# Shaping a minibinder for an RloB domain

The target, from an RloB domain-containing protein of Candidatus Methanarcanum hacksteinii: MAIVADVDEHTADEVRETMRVCVKEHIEFYVSNIDFEVWLLMHFEDMTKWIERDDLIERLSNHLRRPYEKGASIVADDDMIDNAVRRGMKDIHVVENAVGRCLLGDRSRTTVHLLVNRLSDYA

The starting 92-residue minibinder: GKVSFSKEELEEFVKLALKIMRSSKKYFVALPLEPNAILLDYDKKKKILSAHIIKRGKGIKYVGFKIKVKDEKDLEKKIKKLAEKSIKEINR

The binder's first strand pairs with target Ala2 and Val4, and its fourth with target Ile74 and Ala76. Its first helix covers target Met1 and Ile3, while a loop meets the target helix bearing Arg118, Leu119 and Tyr122.

Every structure and binding effect here is computed, not measured. Each binder mutant is compared with the parent, the best design so far.

## The paired strands and neighboring loop

Is Ala30Val with Asp41Ala and Ile60Tyr a gain or a loss for binding?

Seemingly a large loss, by prediction. Val30 reaches target Ile3 and Val4, Tyr60 adds a hydrogen bond to target Ser120, and Ala41 gives up a faint contact with target Lys70. Contacts with target Ile3, His10 and Leu40 disappear elsewhere, suggesting that added bulk shifts the fit.

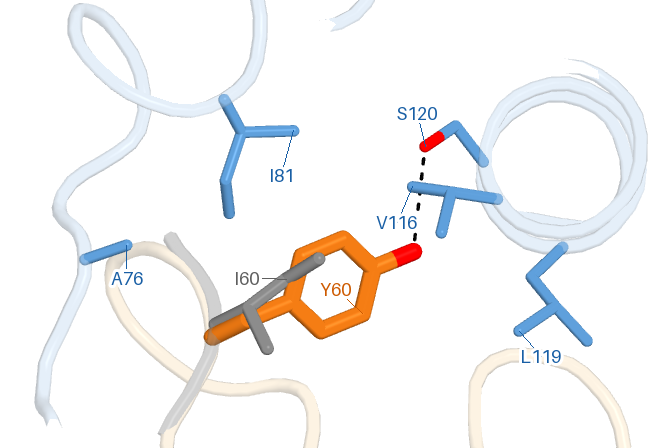
Ile60Tyr, old side chain gray and new orange, with target Ala76, Ile81 and Ser120 in blue. These views use one predicted model apiece and draw its polar contacts as dashes; the text follows the consensus of the predictions, so the two can differ.

What do Phe13Tyr, Pro35Asp and Leu39Asn do to affinity?

They sharply lower predicted affinity. Tyr13 and Asn39 only graze target Met1 and Val4, which probably prefer their original nonpolar partners. Asp35 stays peripheral, while binder Glu34 and Ala37 leave target Leu119.

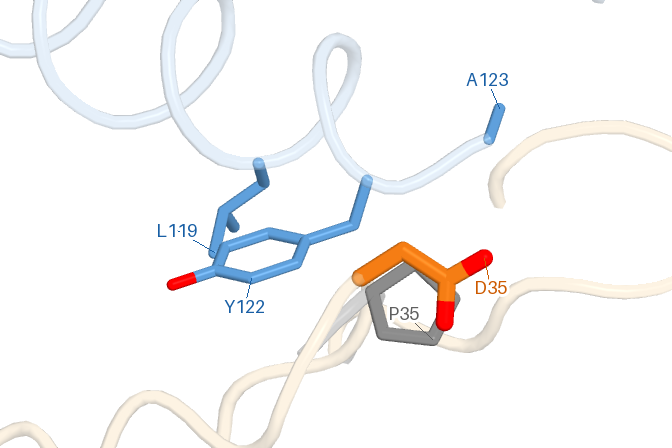
Pro35Asp beside target Leu119, Tyr122 and Ala123.

Do Phe13Trp, Ala30Val and Arg56His leave affinity intact?

No, computed affinity drops. Trp13 still covers target Met1 and Val30 again broadens its packing. His56 keeps the hydrogen bond to target Ser120 but loses the salt bridge to target Asp78, as expected of a shorter, mostly neutral side chain.

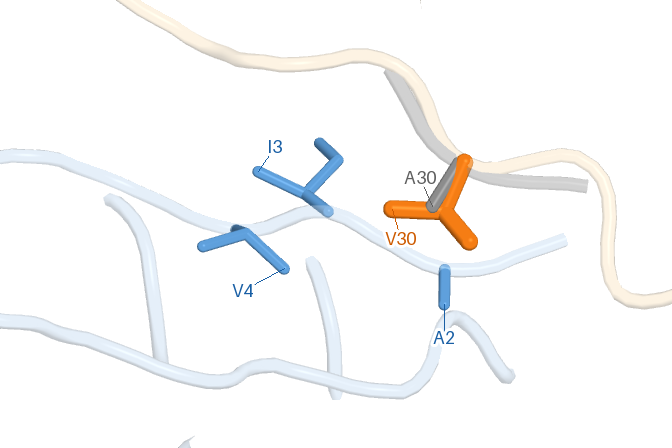
Ala30Val against target Ala2, Ile3 and Val4.

Would Phe13Leu with Pro35Asn tighten or loosen the grip?

Loosen it greatly, the prediction says. Leu13 retains target Met1 and Asn35 settles against target Tyr122, but binder Glu34 leaves target Arg118 and Leu119. The loop may rearrange, though neither mutation is tested alone.

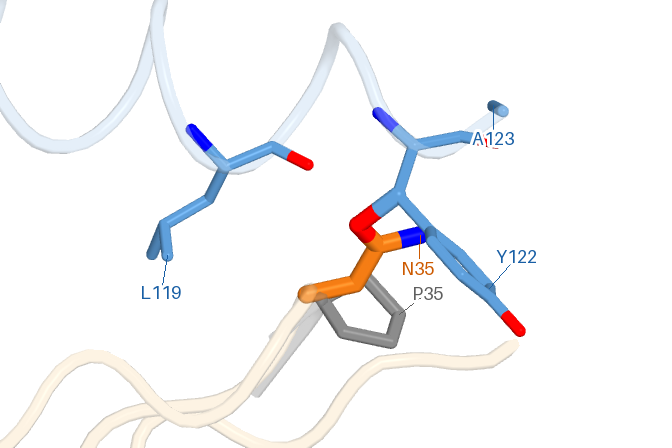
Pro35Asn near target Leu119, Tyr122 and Ala123.

## The face of the sheet

Is Ala30Trp with Ala37Trp a gain, a loss or neutral?

A large predicted loss, with no reliable bound arrangement. The alanines lie against target Ala2 and Leu119, where two indole rings probably cannot both fit.

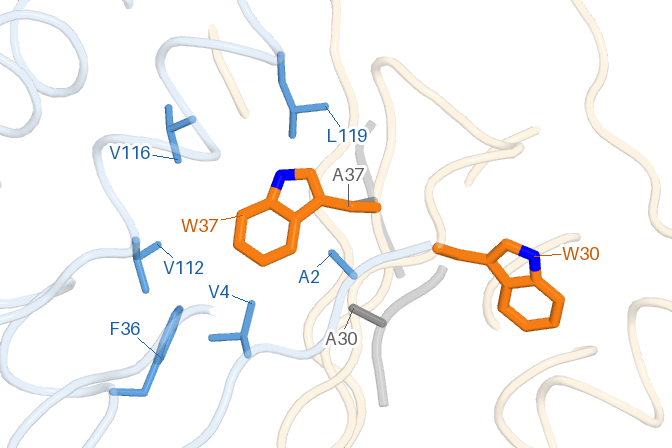
Ala30Trp and Ala37Trp among target Ala2, Val4, Phe36 and Leu119.

Is the binder improved by Pro35Ile with Gly59His?

It appears not; modelled binding worsens greatly. His59 packs and hydrogen-bonds with target Asp78, replacing glycine's backbone bond. Ile35 only skims target Leu119, and binder Glu34 again leaves target Arg118 and Leu119. Either loop could be responsible.

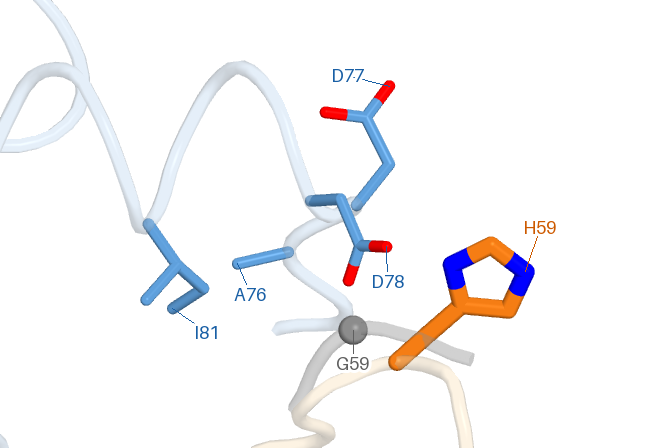
Gly59His beside target Asp77, Asp78 and Ile81.

Does binding gain or lose from Gly64Gln with Lys66Gln?

It seemingly loses, as computed. Gln64 packs against target Lys70 and Gly71, where glycine offers little, but Gln66 drops the lysine's hydrogen bond to the backbone of target Lys70. The new packing apparently does not compensate.

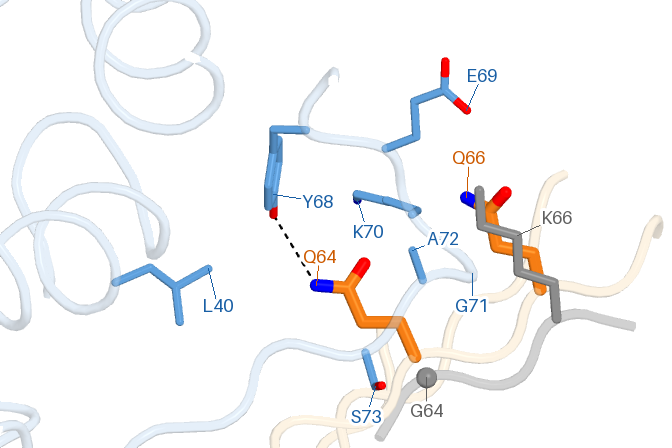
Gly64Gln and Lys66Gln along target Lys70, Gly71 and Ser73.

How does affinity respond to Ala30Phe with Ala37Tyr?

It is predicted to fall steeply, and the binder cannot be placed with confidence. Aromatic rings again replace the alanines facing target Ala2 and Leu119, strengthening the inference that at least one site is cramped.

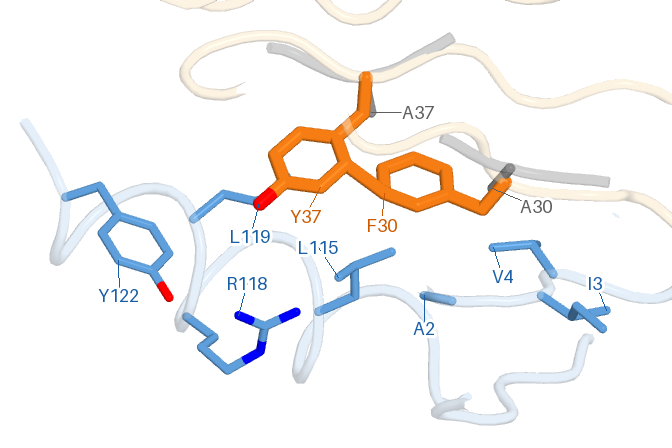
Ala30Phe and Ala37Tyr near target Ala2, Val4 and Leu119.

## The rim of the interface

Does affinity survive Tyr27Val with Gly59Pro?

No, predicted affinity plunges. Tyr27 spans target Ile3, Ala5, His10 and Thr18, hydrogen-bonding to the last, whereas valine hardly reaches the target. Pro59 meets target Ile81 but loses the backbone bond to target Asp78, plausibly because proline lacks an amide hydrogen.

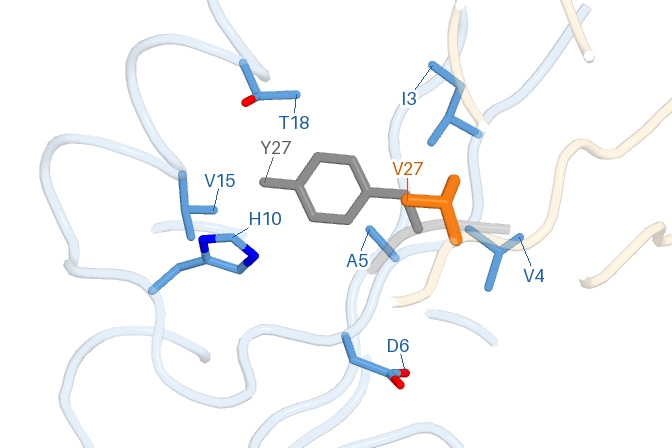
Tyr27Val facing target Ile3, Ala5, His10 and Thr18.

Would Glu12Tyr, Pro35Tyr and Gly59Tyr tighten or loosen the hold?

The modelled hold loosens severely. Tyrosines replace two marginal contacts and the glycine bonded to target Asp78. No dependable complex emerges, so contacts cannot identify the cause.

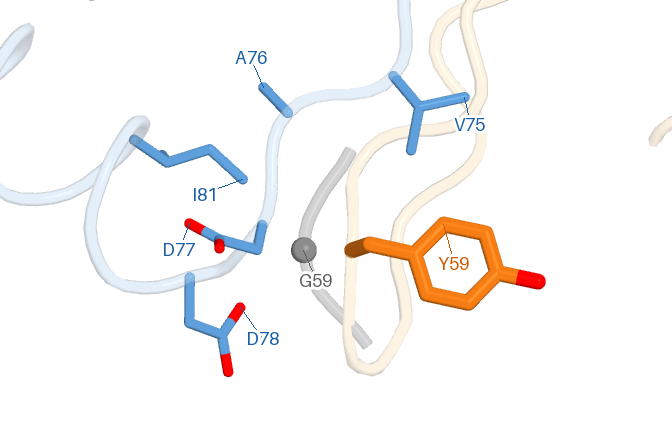
Gly59Tyr near target Ala76, Asp78 and Ile81.

Do Lys25Gln, Pro32Lys and Pro35Trp count as gain, loss or neutral?

A large computed loss. Gln25 keeps target His10, and Trp35 rests on target Tyr122. Lys32 trades target Met1 for contacts including a salt bridge to target Glu28, but approaches target Arg118, which may repel it. Binder Glu34 and Ala37 also leave target Leu119.

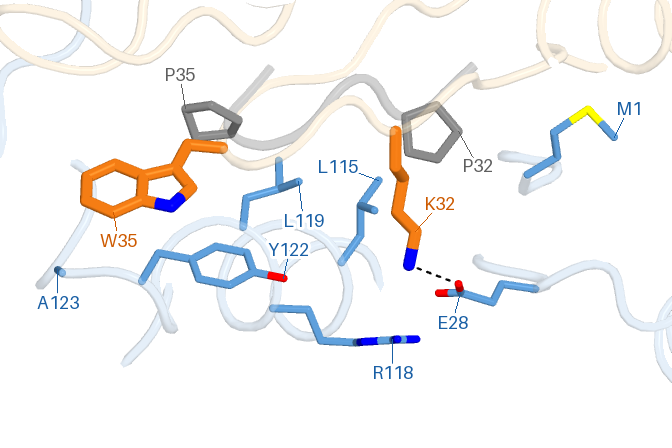
Pro32Lys and Pro35Trp with target Glu28, Arg118 and Tyr122.

Do Phe13Met and Leu16Ile improve the binder?

Apparently not; predicted binding is much worse. Both residues touch target Met1, but Ile16 loses leucine's packing against target Ile3 and Ile27. Branching nearer the backbone may suit this hydrophobic patch poorly.

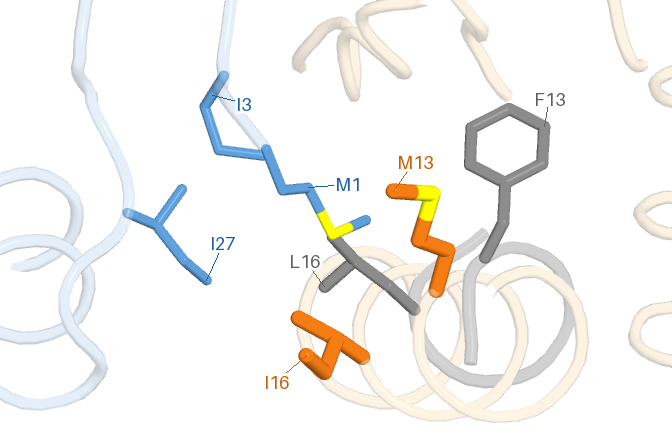
Phe13Met and Leu16Ile over target Met1, Ile3 and Ile27.

Is Pro32Asp with Tyr62Leu a gain or a loss?

Seemingly a heavy predicted loss, without a trustworthy pose. Aspartate puts charge where proline meets target Met1, and leucine cannot reproduce tyrosine's hydrogen bonds to target Trp39 and His43. Either could matter.

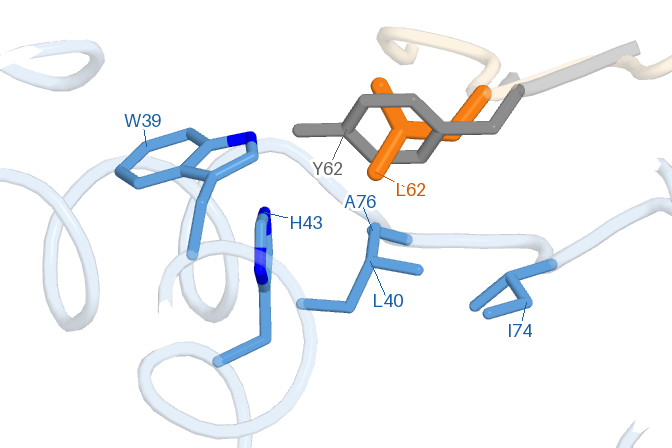
Tyr62Leu among target Trp39, Leu40, His43 and Ile74.

## The edge strands and their flanks

What do Phe5Met, Phe28Tyr and Glu34Lys do to affinity?

They raise predicted affinity, and this mutant becomes the parent. Position 5 still makes no lasting contact, and Tyr28 retains target Val4, Phe36 and Lys70. Lys34 replaces the salt bridge to target Arg118 with a like-charge encounter, so that bridge appears dispensable. Binder Gly64 gains a backbone bond to target Gly71, but the contacts do not clearly explain the improvement.

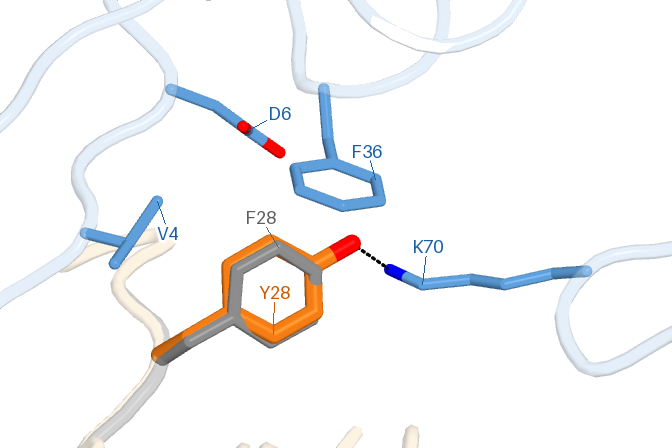
Phe28Tyr beside target Val4, Phe36 and Lys70.

Do Ile20Val and Pro35Ala leave affinity unchanged?

No, computed affinity increases, and both mutations join the parent. Val20 eases away from target Ile3, while Ala35 gains packing against target Tyr122 and binder Pro32 meets target Arg118. A small residue may help the loop settle, although its effect is not isolated.

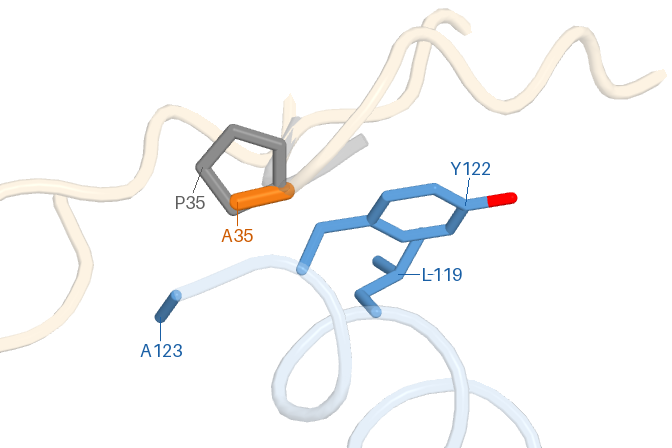
Pro35Ala facing target Leu119, Tyr122 and Ala123.

Would Phe13Ile with Tyr62Ile tighten or loosen the grip?

Loosen it greatly, by prediction. Ile13 keeps target Met1. Ile62 touches target Ser73 and Ile74 but loses the hydrogen bonds to target Trp39 and His43, along with its backbone pairing. This again suggests that Tyr62 is an anchor.

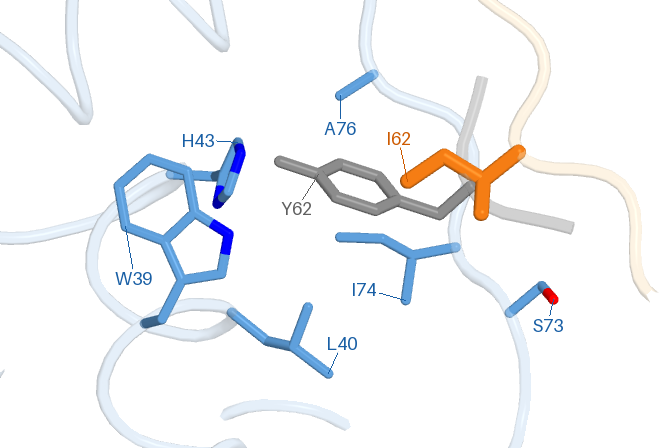
Tyr62Ile near target Trp39, His43, Ser73 and Ile74.

Is Leu40Met with Lys58Arg a gain, a loss or neutral?

About neutral, as modelled, so the parent stays. Position 40 has no stable target contact either way, and Arg58, like the lysine, only brushes the surface near target Asp78.

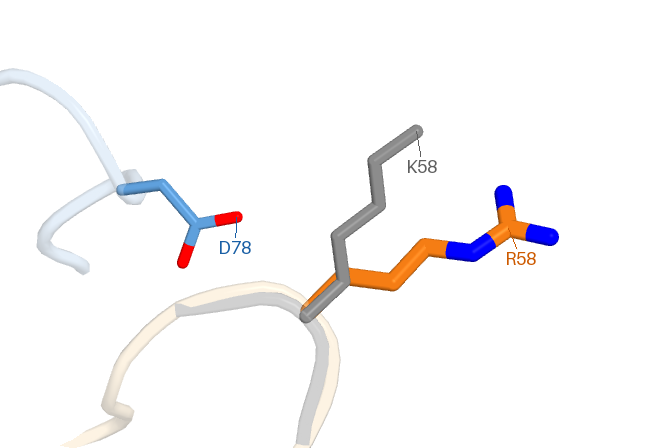
Lys58Arg beside target Asp78.

Is the binder improved by Leu16Val, Lys25Thr and Arg56Lys?

It appears not; expected binding worsens greatly. Val16 loses target Ile3 and Ile27, and Thr25 loses target His10. Lys56 keeps the salt bridge to target Asp78 but drops the hydrogen bond to target Ser120. Each replacement probably lacks the necessary reach.

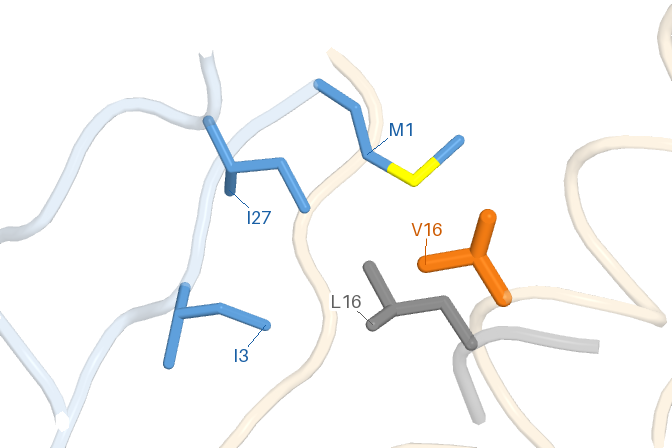
Leu16Val over target Met1, Ile3 and Ile27.

## The whole interface

The best design carries Phe5Met, Ile20Val, Phe28Tyr, Glu34Lys and Pro35Ala, and is predicted to bind far better than the start. In its confidently modelled interface, the new Tyr28 also hydrogen-bonds to target Lys70.

Its sequence: GKVSMSKEELEEFVKLALKVMRSSKKYYVALPLKANAILLDYDKKKKILSAHIIKRGKGIKYVGFKIKVKDEKDLEKKIKKLAEKSIKEINR

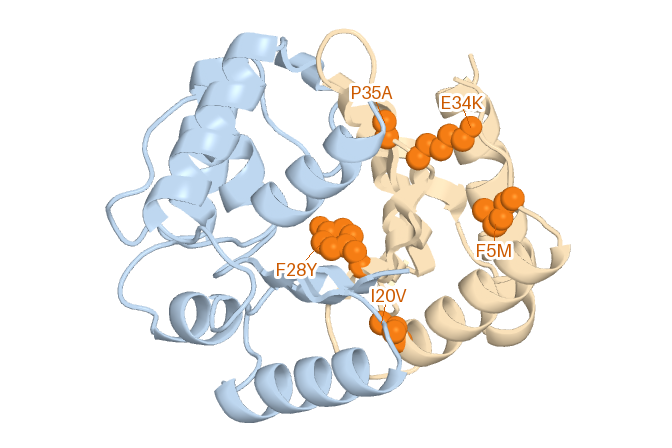
The final complex, target pale blue and binder pale orange, with mutated side chains as orange spheres.

The predictions favor backbone pairing on both edges of the binder's sheet, through Tyr28 and Ala30 on one side and Ile60, Tyr62 and Gly64 on the other. Tyrosines suit these edges by combining packing with hydrogen bonds: Tyr27 to target Thr18, Tyr28 to target Lys70, and Tyr62 to target Trp39 and His43. Nonpolar Phe13, Leu16 and Leu39 cover the target's N-terminal segment, while Arg56 and the Gly59 backbone hold target Asp78.

Because the mutations come in groups, individual preferences remain inferences. On balance, the predictions favor alanine at binder positions 30, 35 and 37, and disfavor added bulk there, replacing Gly59, beta-branched residues at 16, and aliphatic substitutes for Tyr27 or Tyr62.